# Reading a nanobody interface on HypA

The target is HypA, a bacterial protein that helps deliver nickel to maturing hydrogenases. The site combines the face of its first helix with strands and loops near its C-terminal end. The binder is a 113-residue nanobody.

Target sequence: MSIAVNIIDILKGEMEKHDAARLKGVKLKIGELTAIEPESLRFCFEALTEGTNMEGAALTIEEISLKGKCLTCNTTFKLDRYFTTLCPRCGGKPGNLISGRELDIESMEIE

Starting nanobody: QVQLVESGGGLVQPGRSLRLSCAASGYLTVLRSRAWYRQAPGKQRELVASINIVGGTDYADSVKGRFTISRDNGKNTVYLQMNSLKPEDTAVYYCNVGDEEYWGQGTQVTVSS

The predicted pose of the binder on its target:
């Protein structure tokens, strides 16, 4: 709920800067580590935009996997939220996160 | 095109502070998550701090309590306040926008007696 409200407030601000009459679409990138459930976000977005100039906007969500790089062999692999997954090539522990923390508005379409 | 310009690096003694800035320009960069990474000679680049579009922050364990990331969307600028600096903080610090596709050229931070 609060994430959807925050995103909507950001979109309102951008629409005002461009004197937009309506929001037609928005594309989000959402990392796995954010723990945001896409369909829950979509439901909240639709509910909160009902009756506004954002109603009916196409919400496109790209989910970004949580990935890290092996400390031993540098292989990139998917991680679980609790970082218990080991490197599938050598069994080493994950090092730095490469992706999965994203929360971006990649694009918006206005009228 | 996305452009990132880091500033604020320098040579300081242990225990001192520095504030790094990263000004961004380009398509919708103010609507992206931002991050600071660092790389010491001979080591892998590591995440230092990140901040998303709703103000959520995350920090490497080695800098928690000493470093603070913040953003000023009016200036499309992200800051890294680095307090209580230690020699192990010596590195080139890079700012990053979003999906790791866009990087600045880096600013050197050296902490030495």
């Amino acid at each position: 709920m609060s994430i959807a409200v925050n995103i909507i407030d950001i979109l309102k601000g951008e629409m005002e800067k461009h004197d937009a009459a309506r929001l037609k679409g928005v594309k989000l990138k959402i990392g796995e580590l954010t723990a945001i459930e896409p369909e829950s976000l979509r439901f909240c977005f639709e509910a909160l935009t009902e009756g506004t100039n954002m109603e009916g906007a196409a919400l496109t969500i790209e989910e970004i996997s949580l990935k890290g790089k092996c400390l031993t062999c540098n292989t990139t692999f998917k991680l679980d939220r609790y970082f218990t997954t080991l490197c599938p090539r050598c069994g080493g522990k994950p090092g730095n996160l490469i992706s999965g923390r994203e929360l971006d508005i990649e694009s918006m379409e206005i009228e | 095109q996305v452009q990132l310009v880091e500033s604020g690096g320098g040579l300081v003694q242990p225990g001192r502070s520095l504030r790094l800035s990263c000004a961004a320009s380009g398509y919708l960069t103010v609507l992206r998550s931002r991050a600071w990474y660092r790389q010491a000679p001979g080591k892998q680049r590591e995440l230092v701090a990140s901040i998303n579009i709703v103000g959520g922050t995350d920090y490497a364990d080695s800098v928690k309590g000493r470093f603070t990331i913040s953003r000023d969307n009016g200036k499309n600028t992200v800051y890294l306040q680095m307090n209580s600096l230690k020699p192990e903080d010596t590195a080139v610090y890079y700012c990053n926008v979003g999906d790791e596709e866009y990087w600045g050229q880096g600013t050197q931070v050296t902490v030495s007696s």

Numbering runs sequentially along each chain, without an antibody scheme. All structures and outcomes here come from computer prediction, not from an assay. Each variant is compared with the parent sequence, meaning the best design so far.

## The CDR loops and the target's helix and strand

In CDR1, the binder's L31 packs against target E14 and I105 and pairs its backbone with I105, while its S33 hydrogen-bonds to target D104. True or false: L31W/S33K is predicted to bind less tightly than the parent sequence.

True. The model cannot place this variant with confidence, so its contacts are unknown. Both new side chains are larger and might crowd the strand, but this pair cannot show which is responsible.

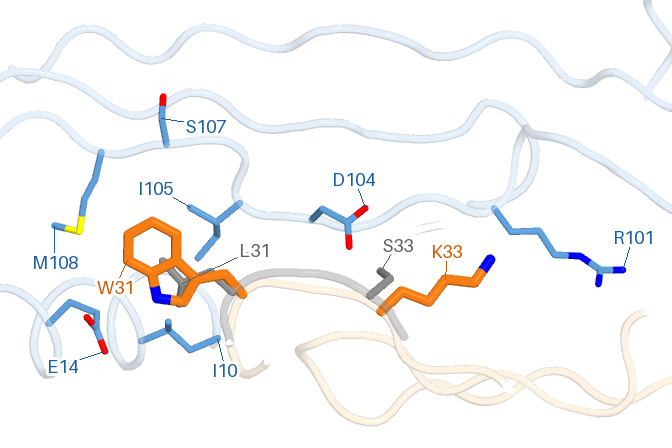
L31W/S33K near target E14, D104 and I105, with old side chains in gray, new ones in orange and target residues in blue. Throughout, dashed lines are the polar contacts of just the one model drawn; the text goes by what most predictions agree on, which may be fewer bonds.

L31F/V54D replaces the same leucine along with a CDR2 valine that rests on target N6 and L103. What's the predicted binding verdict?

Unfavorable: weaker binding is expected, and no reliable pose emerges. A charge beside L103 could be costly, as could a rigid ring at position 31, but the two effects are not separated.

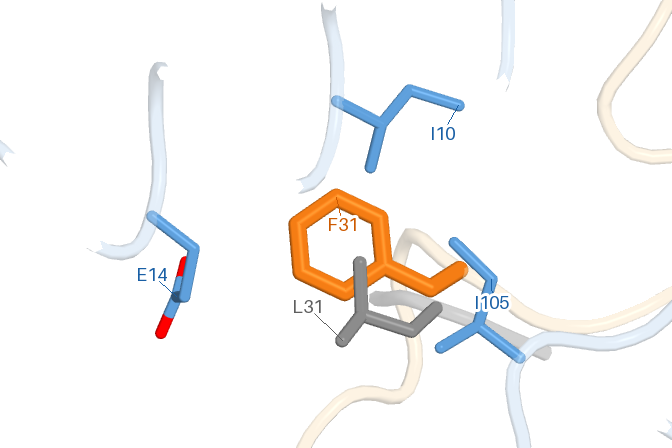
L31F beside target I10, E14 and I105.

The binder's N52 in CDR2 touches target L103, and its D99 in CDR3 forms a salt bridge with target K29. Would N52L/D99R be predicted to outcompete the parent sequence?

No, it would plausibly lose. Its placement is uncertain. Reversing the charge next to K29 is one possible cause, though the leucine may also matter.

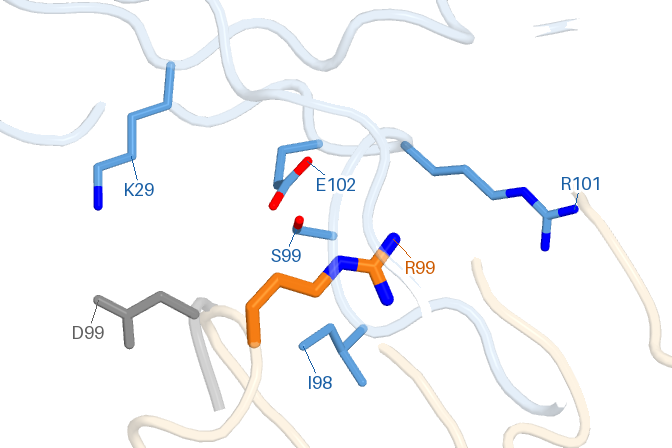
D99R with target K29, R101 and E102.

The binder's I53 in CDR2 nestles against target I10, L103, D104 and I105. In short, what is the expected effect of I53Q on binding?

It is expected to diminish binding greatly. No trustworthy pose results, but the chemistry suggests a reason: this patch is mostly hydrocarbon, and a buried glutamine amide would give up water with few hydrogen-bond partners in return.

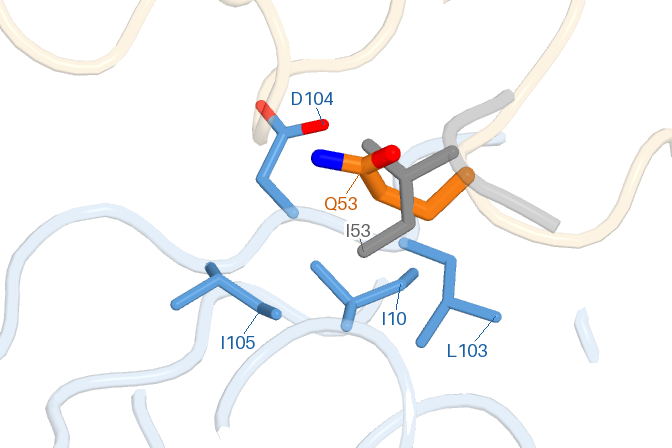
I53Q among target I10, L103, D104 and I105.

S33K on its own replaces the binder serine that hydrogen-bonds to target D104. True or false: this variant is predicted to bind less tightly than the parent sequence.

True, and again the pose is unresolved. Lysine might seem a natural partner for aspartate, but it is probably too long to stand in for a short hydroxyl. This mutation does harm without L31W, so the tryptophan's own effect remains unknown.

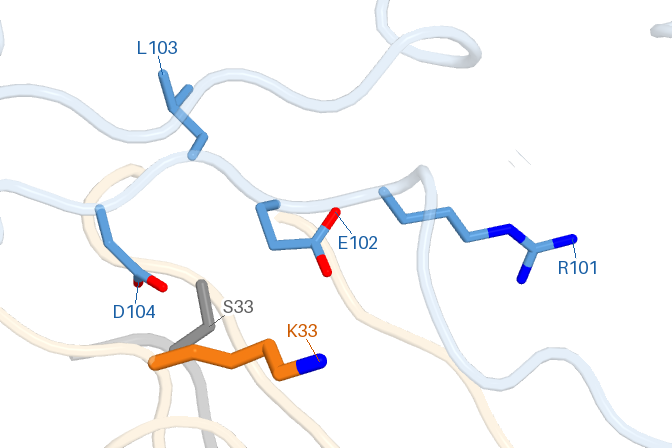
S33K beside target R101, E102, L103 and D104.

## CDR2 and the flanking CDR3 and CDR1 positions

The binder's V54 touches target N6 and L103, and its D58, also in CDR2, packs against target R101 and forms a salt bridge with it. What's the predicted binding verdict on V54I/D58Y?

Favorable: much stronger binding is predicted, and this variant becomes the parent sequence. I54 keeps the valine's contacts and also reaches target I3, while Y58 gives up the salt bridge and lies against target L97. Added nonpolar contact probably outweighs the lost charge pair, though this variant alone cannot divide the credit.

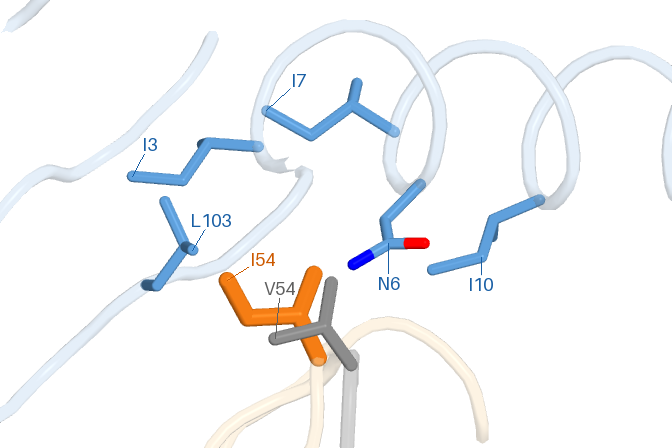
V54I near target I3, N6 and L103.

In this parent sequence, the binder's I53 sits against target I10, L103 and I105. Would I53F be predicted to outcompete it?

No, it would plausibly lose. The ring keeps those contacts and adds target I7 and D104. Elsewhere, binder R32 gains a salt bridge with D104, and binder L47 loses a backbone hydrogen bond to target N96. The ring may be too bulky, shifting the nanobody even as it touches more of the target.

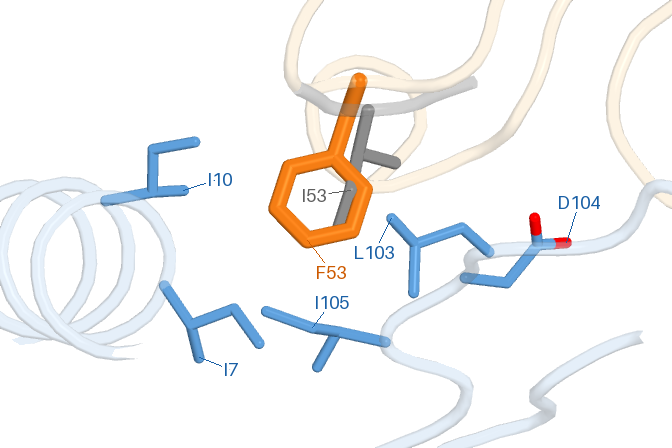
I53F among target I7, I10, L103, D104 and I105.

The binder's D99 now lies close to target E102, another negative charge. What effect is D99H expected to have on binding?

It is expected to enhance binding, and the mutation is carried forward. H99 packs against target I64 and E102 and hydrogen-bonds to E102, while its backbone bonds to D104. Trading repulsion for a hydrogen bond likely explains the gain, even though binder E101 ends up near the similarly charged D104.

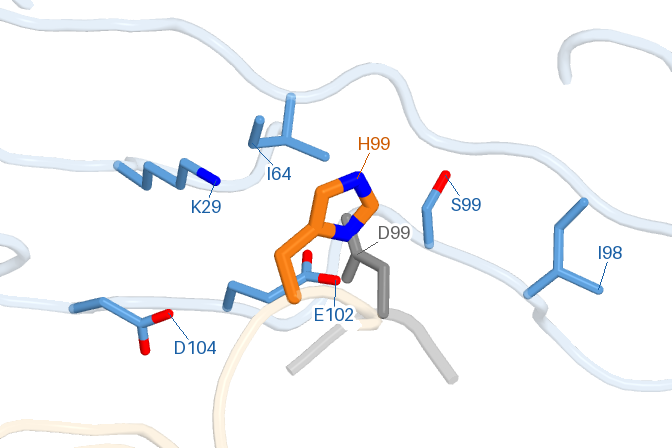
D99H with target I64, E102 and D104.

The binder's L28 in CDR1 only grazes target E14, E106, S107 and M108. True or false: L28I is predicted to bind less tightly than the parent sequence.

False; predicted binding is roughly equal, and the parent sequence stays. I28 has no consistent contact with the target. This position probably lies too far out on the rim for a change in branching to matter.

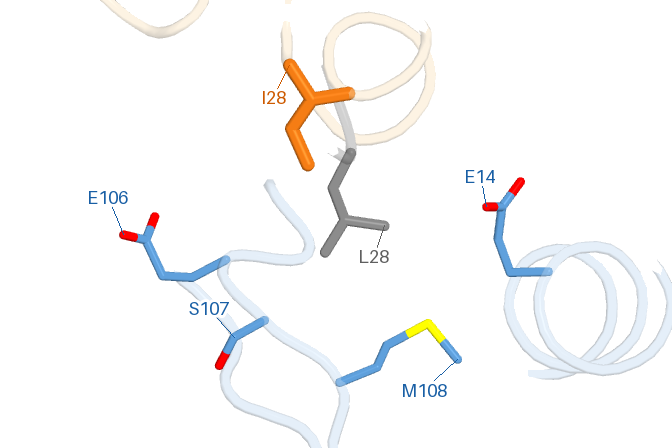
L28I near target E14, E106, S107 and M108.

## CDR1 and CDR3 around target D104

The binder's S33 now hydrogen-bonds to the backbone of target L103 as well as to D104. What's the predicted binding verdict on S33Y?

Unfavorable: much weaker binding is expected. Y33 retains only the backbone hydrogen bond to D104. Next door, binder R32 loses its bonds to the backbone of target I105 and E106, pairing with D104 and approaching the positive K29 instead. The large ring seems to disrupt both its own position and its neighbor's.

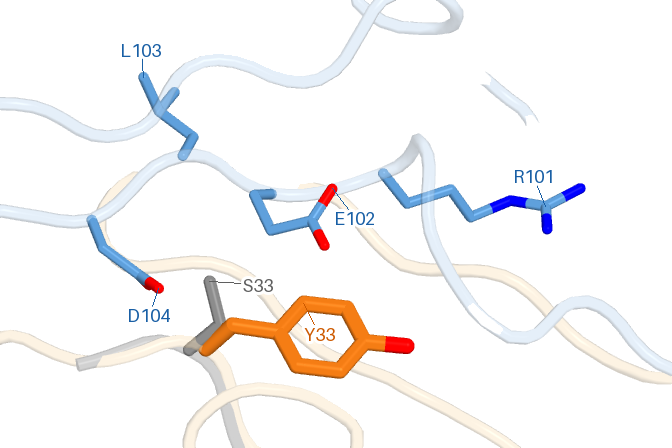
S33Y beside target R101, E102, L103 and D104.

In CDR3, the binder's G98 just brushes target D104, while its H99 packs on target I64 and hydrogen-bonds to E102 and D104. Would G98W/H99K be predicted to outcompete the parent sequence?

No, it would plausibly lose by a wide margin. W98 finds no stable partner, and K99 touches target S99 and forms a salt bridge with E102. The binder's framework loses contacts with target N96 and R101, including the hydrogen bond from Y37 to R101. The nanobody appears to shift, and either mutation could be the cause.

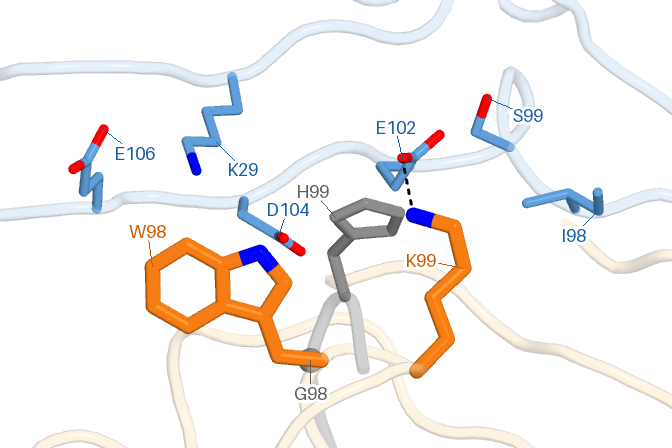
G98W/H99K near target S99, E102 and D104, with the old binder superimposed on the new pose.

S33H puts an imidazole in place of the binder hydroxyl that bonds to target L103 and D104. What is its expected effect on binding?

It is expected to diminish binding. H33 packs against target E102 and D104 but keeps only the backbone hydrogen bond to D104. Binder R32 again lets go of the I105 and E106 backbone, and Y37 loses its bond to target R101. Even a smaller ring is apparently too much here.

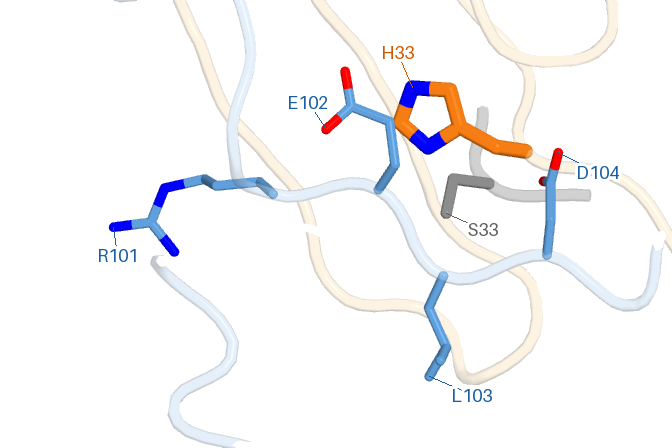
S33H with target R101, E102, L103 and D104.

S33T changes the same serine, with its hydrogen bonds to target L103 and D104. True or false: this variant is predicted to bind less tightly than the parent sequence.

False; it is predicted to bind more tightly and becomes the parent sequence. T33 preserves all the serine's hydrogen bonds. Binder E101 is no longer close to target D104, and binder E46 leaves target N96. These changes do not clearly explain the gain, though the added methyl may steady the hydroxyl in a useful orientation.

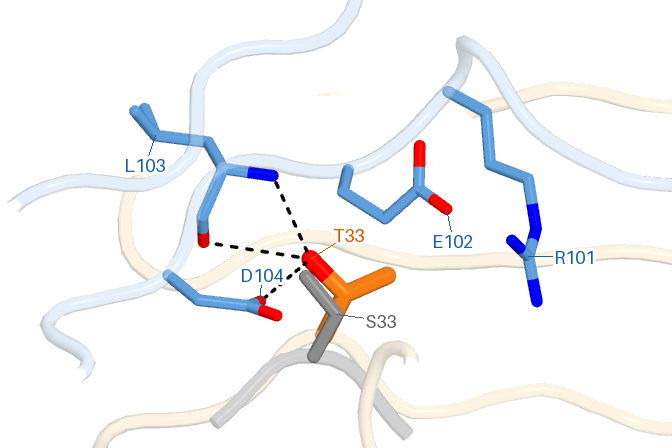
S33T next to target R101, E102, L103 and D104.

## The surface around target L97 and R101

The binder's Y58 rests on target L33 and L97. What's the predicted binding verdict on Y58A?

Unfavorable: far weaker binding is predicted. A58 scarcely reaches target L97 and R101, and binder Y37 and S50 both lose their contacts with R101. The ring probably covers the leucines and also helps organize the surface that holds the arginine.

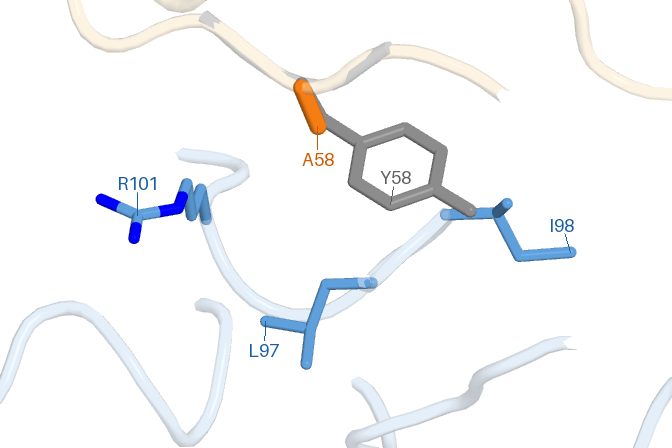
Y58A near target L97, I98 and R101, with the old binder overlaid on the new pose.

Y58A/G98T removes that ring from target L33 and L97 and also replaces a binder glycine that lightly touches target R101 and D104. Would it be predicted to outcompete the parent sequence?

No, it would plausibly lose badly. A58 only skims R101, and T98 hardly meets target E102 and D104. Binder Y37 loses its bond to R101, and binder L47 comes off L97. Y58A alone is already very costly, so all that can be said of threonine is that it offers no rescue.

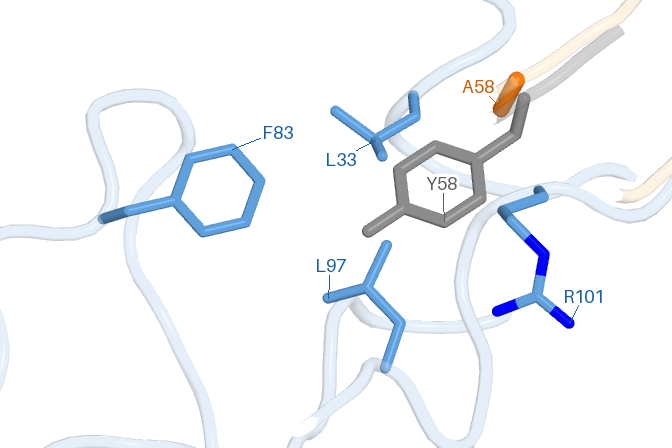
Y58A with target L33, F83, L97 and R101.

## Target residues 103 to 106 and the adjoining helix

The binder's R32 lies along target D104 and E106 and hydrogen-bonds to the backbone of I105 and E106. Briefly, what is R32N expected to do to binding?

It is expected to weaken binding. N32 touches only D104, and the bonds to the target backbone disappear. Asparagine is likely too short to reach them, and it lacks the positive charge that suits this acidic stretch.

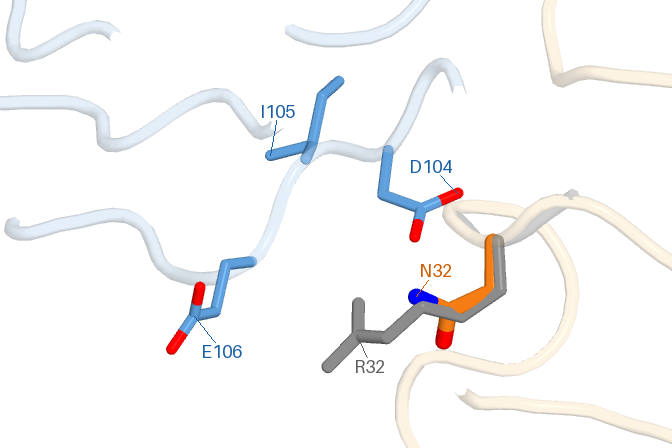
R32N beside target D104, I105 and E106.

The binder's I53 packs against target I10, L103, D104 and I105. True or false: I53R is predicted to bind less tightly than the parent sequence.

True, and by a large margin. R53 keeps contact only with I10. Binder R32 loses its bond to the I105 backbone, binder I54 leaves target N6, and binder R45 loses its bond to target N96. A long, charged side chain probably cannot settle into this nonpolar patch, and a new salt bridge from R32 to D104 does not compensate.

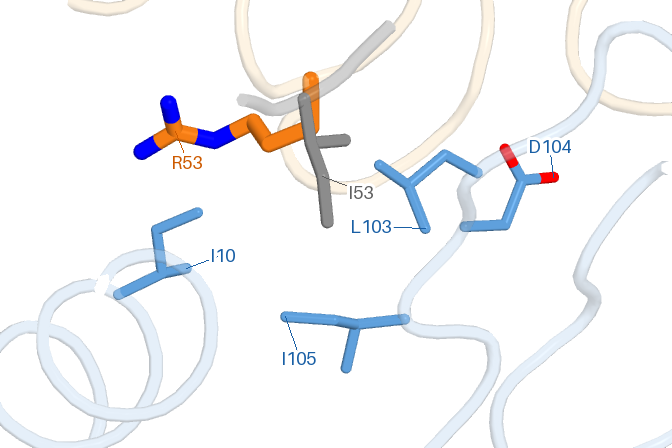
I53R among target I10, L103, D104 and I105.

The binder's I54 touches target I3, N6 and L103. What's the predicted binding verdict on I54V, which restores the starting residue?

Indifferent: no real change is predicted, and the parent sequence keeps I54. Valine still meets N6 and L103, although the I3 contact and binder R45's bond to target N96 are lost. Together with the cost of Y58A, this suggests that tyrosine supplies most of the gain from V54I/D58Y.

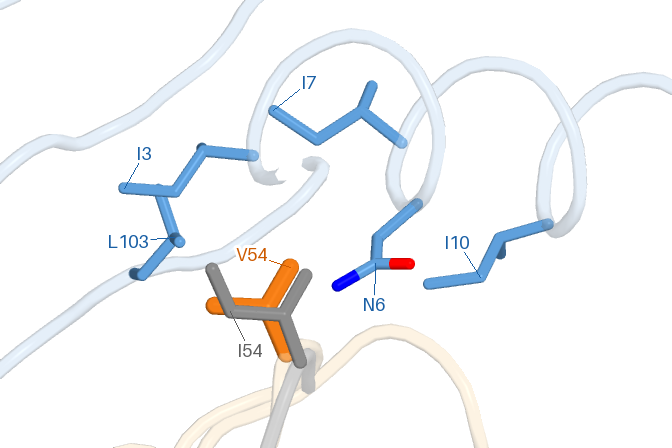
I54V near target I3, N6 and L103.

## What HypA wants from a binder

The best design overall carries S33T/V54I/D58Y/D99H. Its modelled interface is confident, and it is predicted to bind far better than the starting nanobody.

Final nanobody: QVQLVESGGGLVQPGRSLRLSCAASGYLTVLRTRAWYRQAPGKQRELVASINIIGGTYYADSVKGRFTISRDNGKNTVYLQMNSLKPEDTAVYYCNVGHEEYWGQGTQVTVSS

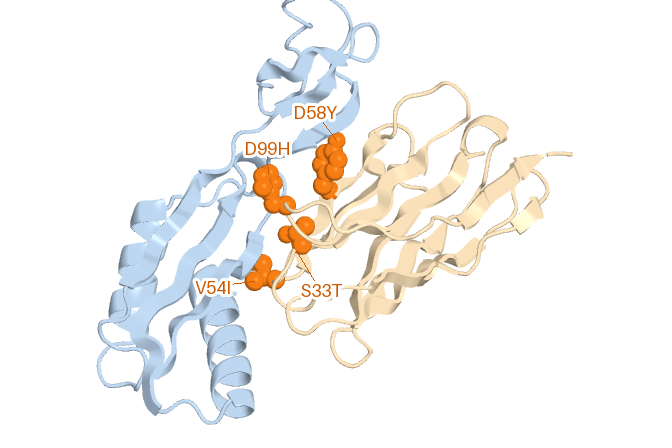
The final complex, with HypA in pale blue, the nanobody in pale orange and side chains that differ from the start as orange spheres.

The predictions favor close pairing with the target strand from L103 to E106. Binder position 33 needs a small hydroxyl side chain, preferably threonine, and R32 supplies the reach to bond with the target backbone. L31 pairs with I105, though no variant tests it alone. In CDR3, histidine at 99 suits target E102 better than aspartate does.

They also favor well-fitted nonpolar contacts: isoleucine at binder position 53 against target I10, L103 and I105, isoleucine or valine at 54, and tyrosine at 58 over target L33 and L97. Framework residues add support, with Y37 and L47 meeting target R101 and Q44 and R45 bonding to target N96, but none of these is mutated. Position 28 appears to matter little.

The changes to avoid, by these predictions, are long or ring-shaped side chains at 33, polar, charged or bulky ones at 53, and short replacements for R32 or Y58. A new salt bridge or a broader contact is a poor guide on its own, since several variants gain one and still fare worse as neighboring contacts slip.